Q: The target is an XRE family transcriptional regulator from Actinomycetes.

Target sequence: MSALPADDRRGRPDRTGRPERRAGAAPREPRWRDLVGEEFRAARRRQGGTLRDVARRANLSTQYLSEIERGRKEPSSEIIAAVAEALGLTLLDLTTGVADRLRGSAAPQRSAFRLAA

Starting minibinder: SDADEFDRLYARFENALQNIFNFLKAIQDADDDDDDDERRRRARILDELWDTLDDRWDELQAFIRRAARQ

The predicted pose of the binder on its target:
Amino acid sequence: MSALPADDRRGRPDRTGRPERRAGAAPREPRWRDLVGEEFRAARRRQGGTLRDVARRANLSTQYLSEIERGRKEPSSEIIAAVAEALGLTLLDLTTGVADRLRGSAAPQRSAFRLAA
Amino acid sequence: SDADEFDRLYARFENALQNIFNFLKAIQDADDDDDDDERRRRARILDELWDTLDDRWDELQAFIRRAARQ
């Protein structure tokens, strides 16, 4: 008698915890990984570096790094760390820059809600 | 009020950011950069923290869009 519980067709759970990141149904604001590419490109250009040299140091193809910089790829944290290292950035530096961009994009809305209150 | 709800959702977004900064500071002090298993474990944790940040950001943005329709 080994009625194994299995079911679940619809996967119950509370797995609502996994929102569909690429649902593609409604427009969405840029996410952290989208903004990381902009930070990488800015840092590379500030140093006068070429895509080829940075990609070589990060052990990536030049094409892949270019797509990361343009926000066309969602790289894993391991890839992000490798590119940051190739650019001489810490992950703390990178996260600070992205956080400032996210905070800046939310600031007008915070002011609007406070003024309307 | 909408201002109170914005502030609550914004605080959750800031908390997710703070969790990322705290984790990054903790691993910056660790001396095991050459251990591949540890690097993979940290990368997985960091991916989960960034996913949470994205979720909190999405919740804030969804609220902003709903409030703008009123």

A: Every structure and binding effect here is a computed prediction, not a measurement.

Q: What is the expected affinity change for the binder variant Asp2Gly/Leu24Phe?

A: A large decrease. In the binder's first helix, Asp2 rests against target Phe113, which glycine hardly reaches. Phe24 meets the same target residues as leucine did: Leu91, Leu92 and Thr95. Glycine may fray the helix, or the ring may be too bulky, but the effects cannot be separated.

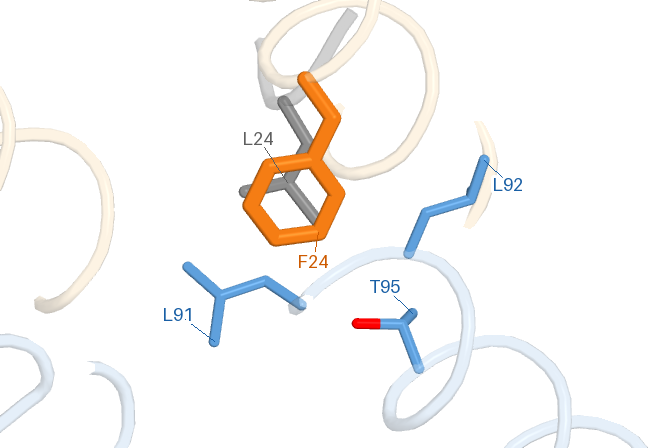
Leu24Phe beside target Leu91, Leu92 and Thr95, with the old side chain gray, the new one orange and target residues blue. Dashes in these pictures mark polar contacts in a single prediction; a bond that most other predictions lack is treated as absent in the text.

Q: Assuming Tyr10Phe/Phe21Tyr/Asp51Asn were built, would it beat the starting design?

A: Probably not; it is predicted to fall far short, with no reliable bound pose. Originally, binder Tyr10 touches target Ala106, Phe21 covers target Leu92, Thr95, Thr96 and Ala99, and Asp51 pairs with target Arg18 and Arg33. Burying a hydroxyl in that largely nonpolar patch could be costly, as could removing the charge.

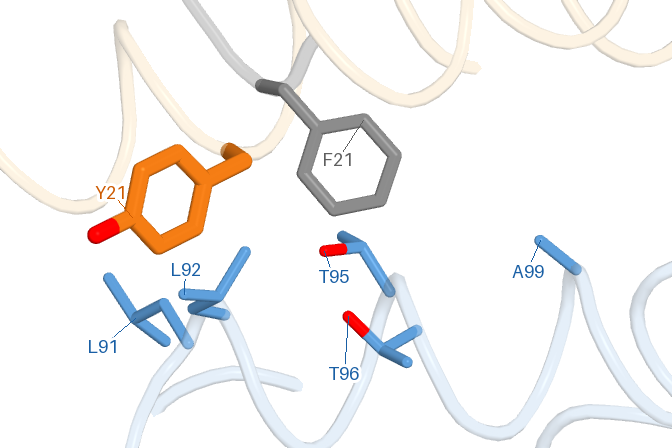
Phe21Tyr with target Leu92, Thr95, Thr96 and Ala99.

Q: Should I prioritize Asp55Pro/Ile64Val when choosing which binders to make?

A: No; predicted binding falls sharply, and no convincing complex emerges. In the starting binder's second helix, Asp55 forms a salt bridge with target Arg21, and Ile64 leans on target Gln109. Proline is the likelier culprit, since it interrupts a helix's backbone hydrogen bonds.

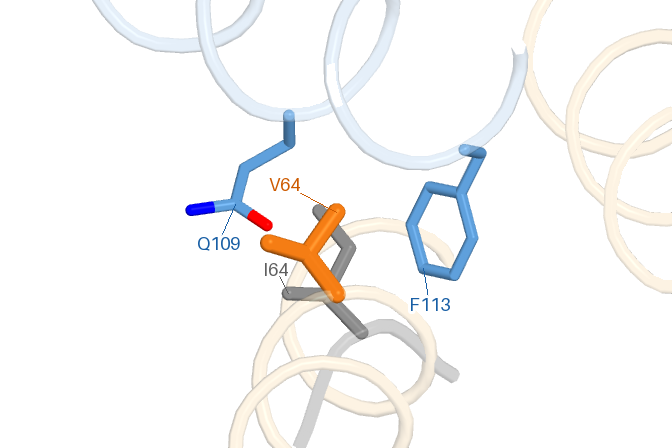
Ile64Val, laid onto the earlier pose, near target Gln109 and Phe113.

Q: Is complex formation favoured or disfavoured by Asp7Glu/Trp50Phe/Ala68Arg?

A: Favoured, in the prediction, so this becomes the best design so far and all three swaps carry forward. Binder Asp7 paired with target Arg114; the longer glutamate reaches Arg110 too. Binder Phe50 stays against target Trp32 but gives up Thr95, and binder Leu53 now joins it on Trp32. Arg68 only grazes target Gln109, while binder Ala3 and Tyr10 lose contacts. The added salt bridge and the smaller ring are both plausible contributors.

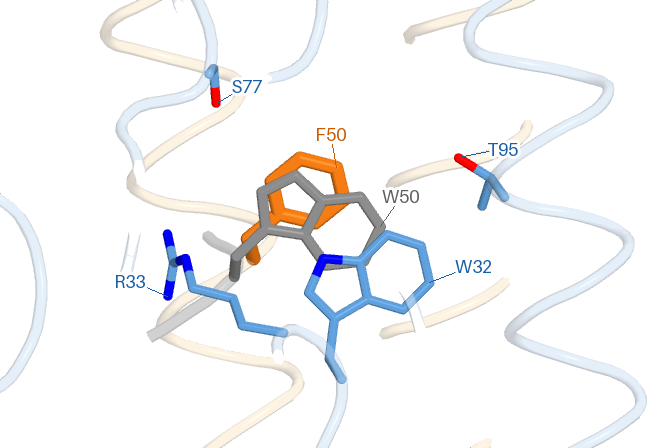
Trp50Phe among target Trp32, Arg33, Ser77 and Thr95.

Q: With Ala43Asn/Phe63Trp, does the binder become less sticky toward the target?

A: Yes, it is predicted to be far less sticky. Binder Ala43 sits against target Glu78, and Phe63 against target Phe113. Both replacements are larger and might crowd these sites, though the variant's placement is too uncertain to tell.

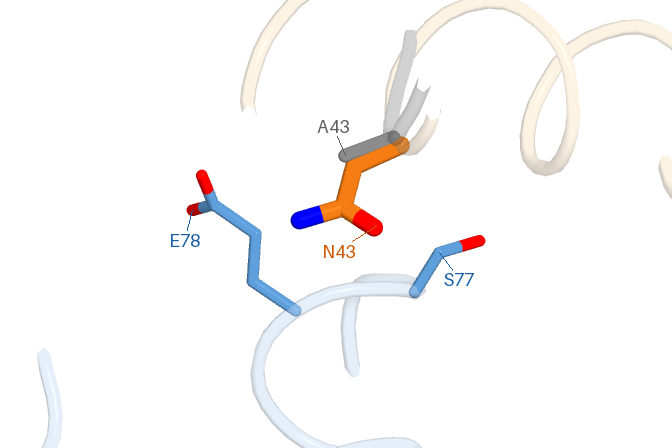
Ala43Asn, laid onto the earlier pose, beside target Ser77 and Glu78.

Q: What affinity change is expected for Glu7Gln/Phe50Leu/Asp54Glu?

A: A large predicted decrease, without a dependable pose. Gln7 lacks the charge that paired with target Arg110 and Arg114, and Leu50 lacks the ring that met target Trp32. Glu54 lengthens an acid that bridged to target Arg31 and Arg33. Any of these could contribute.

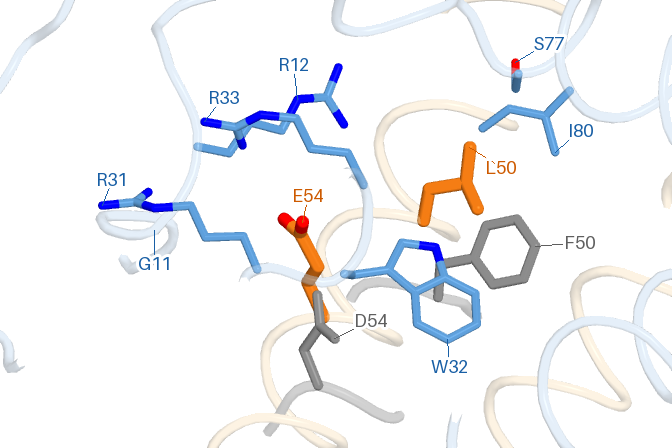
Asp54Glu and Phe50Leu with target Arg31, Trp32, Arg33, Ser77 and Ile80.

Q: If Phe6Tyr/Asp58Asn/Gln61Glu were built, would it beat the best design so far?

A: Probably not; modelled binding is much weaker and the arrangement unresolved. Binder Phe6 nestles among target Gln109, Arg110 and Phe113, where a hydroxyl may not fit. Asn58 cannot keep aspartate's salt bridge to target Arg31, and Glu61 puts an acid where glutamine touched target Glu29, inviting repulsion.

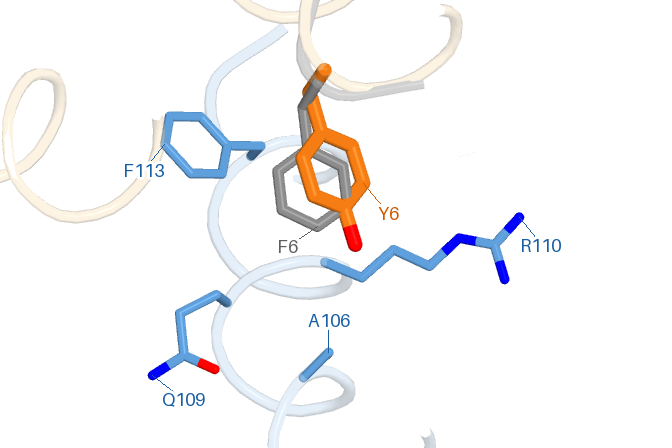
Phe6Tyr, laid onto the earlier pose, near target Gln109, Arg110 and Phe113.

Q: Does Phe6Leu/Ile20Leu/Leu53Pro deserve priority?

A: No; expected binding drops steeply, with no trustworthy pose. Leu6 removes the ring beside target Phe113, and Pro53 replaces a leucine lying against target Trp32, probably distorting the second helix too. Binder Ile20 only brushed target Thr95, making that swap a less obvious suspect.

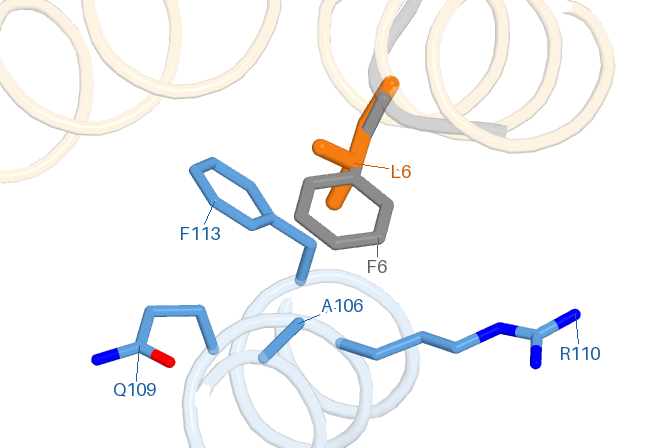
Phe6Leu, laid onto the earlier pose, near target Gln109, Arg110 and Phe113.

Q: Does Phe13Val/Asp54Ser favour or disfavour complex formation?

A: It favours it in the model, and both swaps join the best design so far. Val13 gives up phenylalanine's contact with target Leu102, which binder Leu17 now reaches. Ser54 trades salt bridges with target Arg31 and Arg33 for contact with Trp32. Binder Glu7 and Tyr10 gain packing on target Arg110 and Ala106, respectively, while binder Leu24 and Asp47 lose some contacts. The smaller side chains may let the helices settle differently.

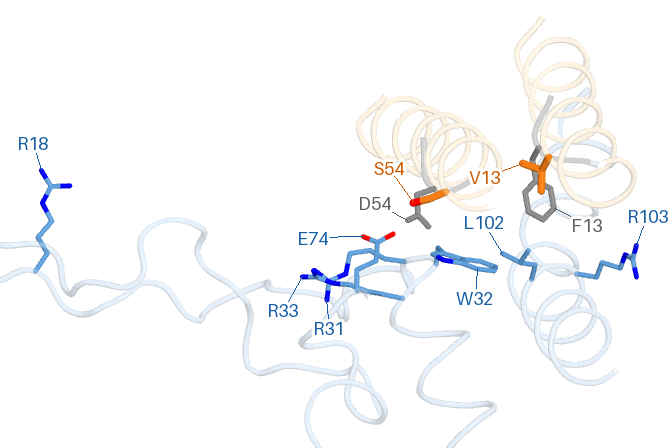
Asp54Ser and Phe13Val with target Arg31, Trp32, Arg33 and Leu102.

Q: Does Leu46Gln/Trp57Glu make the binder less sticky?

A: Yes, much less, by prediction. Binder Trp57 hydrogen-bonds to the backbone of target Pro30 and lies against Arg31, Leu35, Leu102, Ser105 and Ala106. Glutamate finds backbone hydrogen bonds at target Arg31 and Trp32 but abandons most of that surface, and binder Leu17 and Phe21 lose contacts too. Gln46 still touches target Ser77, so the missing ring seems the larger problem.

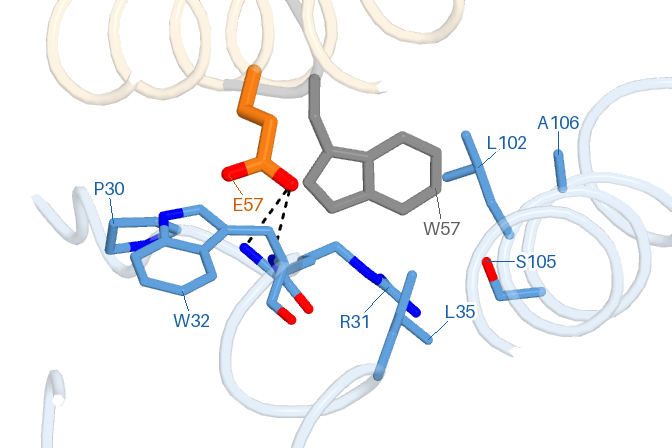
Trp57Glu amid target Pro30, Arg31, Trp32, Leu35 and Leu102.

Q: What is the expected affinity change for Glu7Asp/Leu46Ile?

A: None to speak of is predicted, so neither swap is kept. Asp7 loses packing against target Arg110 but retains salt bridges to it and Arg114. Ile46 keeps target Ser77 and adds Leu91. Both swaps preserve the side chain's character, which may be enough here.

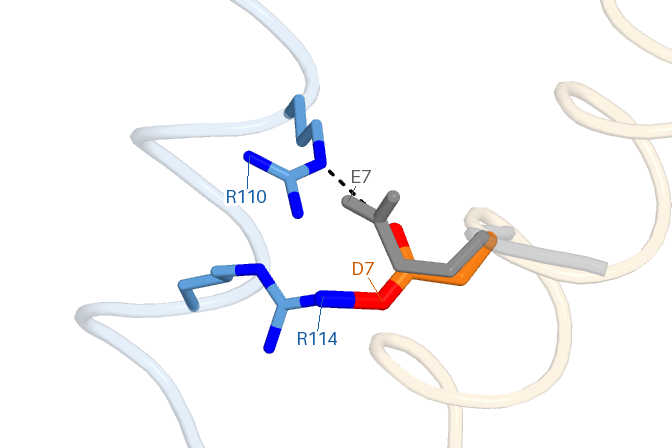
Glu7Asp with target Arg110 and Arg114.

Q: Would Gln28Glu/Ile64Val, once built, outbind the best design so far?

A: Probably not; they are modelled as about even, and the design stays unchanged. Binder position 28 only skims target Leu92 either way. Val64 keeps target Gln109 and adds Phe113, while binder Gln61 replaces Arg68 in hydrogen-bonding to that glutamine. This tolerance supports suspecting proline in Asp55Pro/Ile64Val.

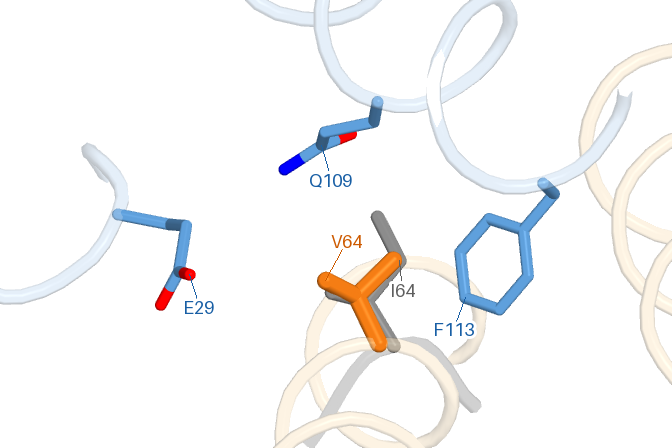
Ile64Val with target Glu29, Gln109 and Phe113.

Q: Should I prioritize Gln28Thr/Asp47Ala/Gln61Met?

A: No; computed binding falls a long way. Binder Asp47 hydrogen-bonds to both the backbone and side chain of target Ser77, which alanine's methyl group cannot do. Thr28 loses only a marginal contact and Met61 still meets target Glu29, so those hydrogen bonds offer the likeliest explanation.

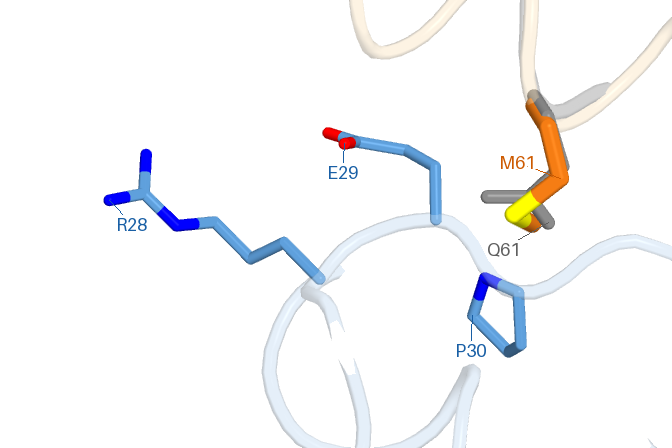
Gln61Met beside target Arg28, Glu29 and Pro30.

Q: Is complex formation favoured or disfavoured by Ile20Thr/Arg68Tyr?

A: Neither, as modelled, and the swaps are not carried forward. Thr20 loosens contact with target Thr95, which binder Leu24 picks up. Tyr68 exchanges a hydrogen bond to target Gln109 for packing against Phe113. At target Leu102, binder Val13 takes over from Leu17 and Leu53. Gains and losses appear to cancel.

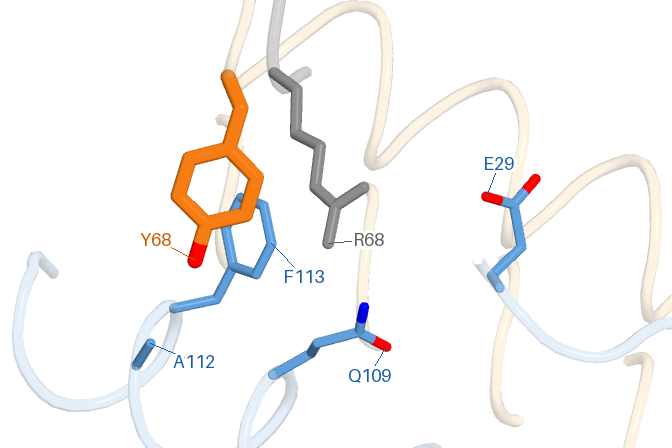
Arg68Tyr near target Gln109, Ala112 and Phe113.

Q: With Leu46Ile/Ser54Gln/Phe63Lys, is the binder less sticky?

A: Yes, it is expected to be far less sticky, and it has no credible pose. Ile46 was tolerated earlier, which points toward the other swaps. Glutamine may crowd target Trp32 where serine fitted, while Lys63 puts a charge in place of the ring against target Phe113.

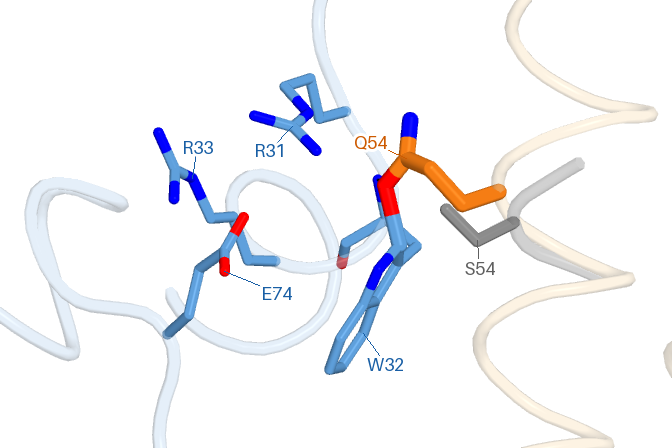
Ser54Gln with target Arg31, Trp32, Arg33 and Glu74.

Q: How is affinity expected to change with Phe6Tyr/Phe50Ser?

A: A large decrease is predicted, with the binder's placement unclear. Binder Phe50 lies against target Trp32, Ser77 and Ile80, a space serine is probably too small and polar to fill. Tyr6 again adds a hydroxyl near target Phe113, but neither variant containing it isolates its effect.

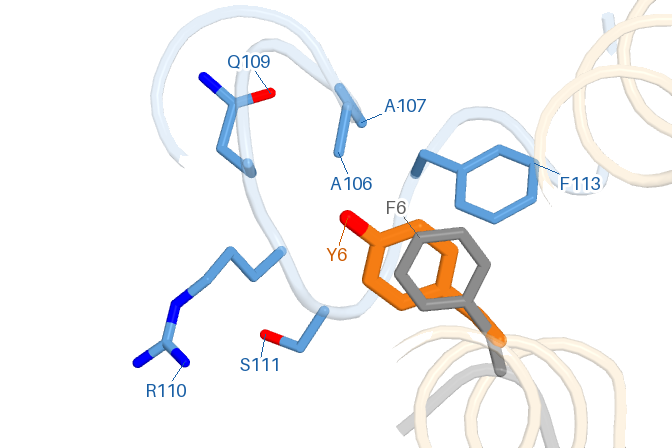
Phe6Tyr among target Ala106, Gln109, Arg110 and Phe113.

Q: Assuming Leu46His/Trp57Gln/Ile64Ser were made, would it beat the best design so far?

A: Probably not; its predicted binding is far weaker. Gln57 hydrogen-bonds to the target backbone at Pro30 and Trp32 but loses tryptophan's contacts with target Leu35, Leu102, Ser105 and Ala106. His46 stays on target Ser77, and Ser64 trades packing for a hydrogen bond with target Gln109. Again, polar bonds seem a poor substitute for a broad buried ring.

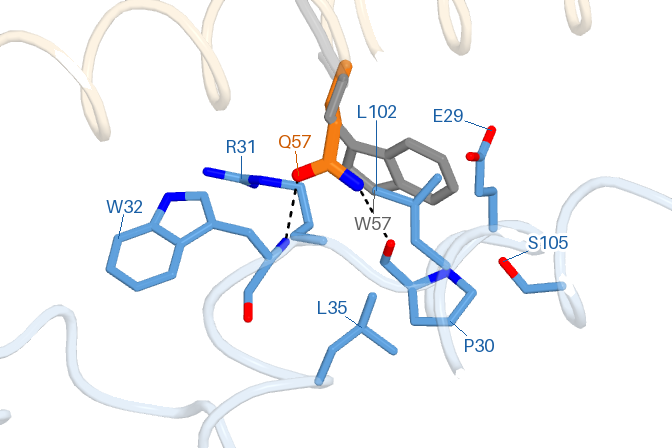
Trp57Gln amid target Pro30, Arg31, Trp32, Leu35 and Leu102.

Q: Is Ala3Val/Glu14Gln one to prioritize?

A: No; predicted binding falls. Val3 makes fuller contact than alanine, meeting target Phe113 and Arg114, but Gln14 loses the salt bridge to target Arg103. Binder Arg68 also loses its hydrogen bond to target Gln109. The added packing apparently does not repay those losses.

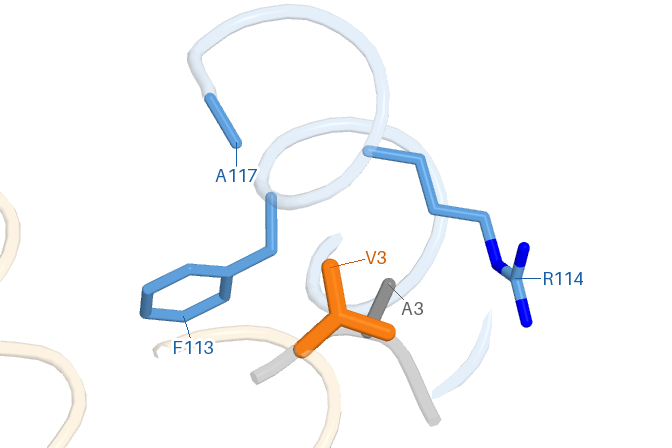
Ala3Val beside target Phe113, Arg114 and Ala117.

Q: Does Ala43Gln/Phe50Trp favour or disfavour the complex?

A: It disfavours it in the prediction. Gln43 still touches target Glu78 and hydrogen-bonds to Ser77, now through its side chain instead of its backbone. Trp50 keeps target Trp32 and Ile80 but loses Ser77. This fits a preference for phenylalanine at binder position 50, although that position never changes alone.

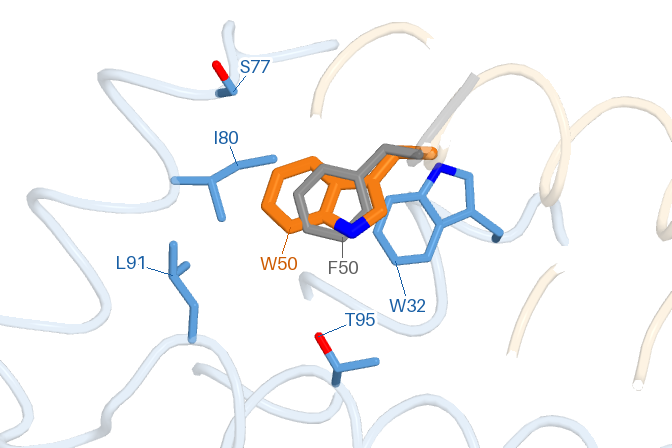
Phe50Trp with target Trp32, Ser77 and Ile80.

Q: Which design is best overall?

A: The one carrying Asp7Glu/Phe13Val/Trp50Phe/Asp54Ser/Ala68Arg. It is predicted to bind far better than the start, with a confidently modelled interface.

Final sequence: SDADEFERLYARVENALQNIFNFLKAIQDADDDDDDDERRRRARILDELFDTLSDRWDELQAFIRRARRQ

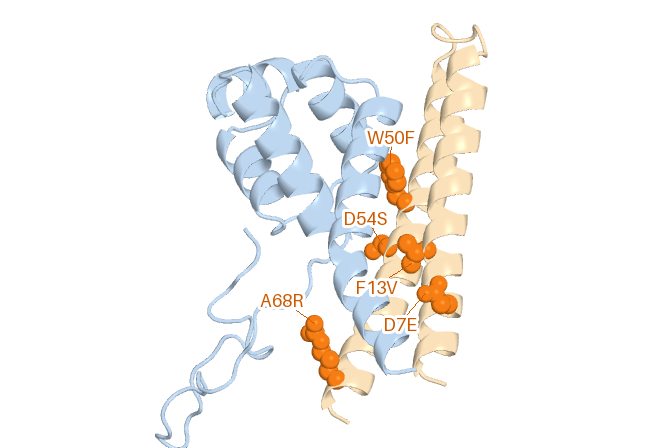
The whole final complex, with the target pale blue, the binder pale orange and side chains that differ from the start as orange spheres.

Q: What does this target want from a binder?

A: The predictions favour two intact helices presenting an aromatic, nonpolar face with well-placed acids, though grouped swaps make each position's role an inference.

On the binder's first helix, they favour Phe6 against target Phe113, and Leu17, Phe21 and Leu24 along the target helix from Leu91 to Leu102. Either acid suits position 7, facing target Arg110 and Arg114, and glutamate suits position 14, facing target Arg103. Valine suffices at 13.

On the second helix, they favour Trp57 spanning target Pro30, Leu35 and Leu102, Phe50 and a small residue at 54 beside target Trp32, Asp47 bonding to target Ser77, and Phe63 against target Phe113.

Binder positions 20, 28, 46, 64 and 68 accept some variation. The predictions weigh against prolines within the helices, small or polar replacements for the rings at 50, 57 and 63, and neutralizing the acids at 7, 14 and 47.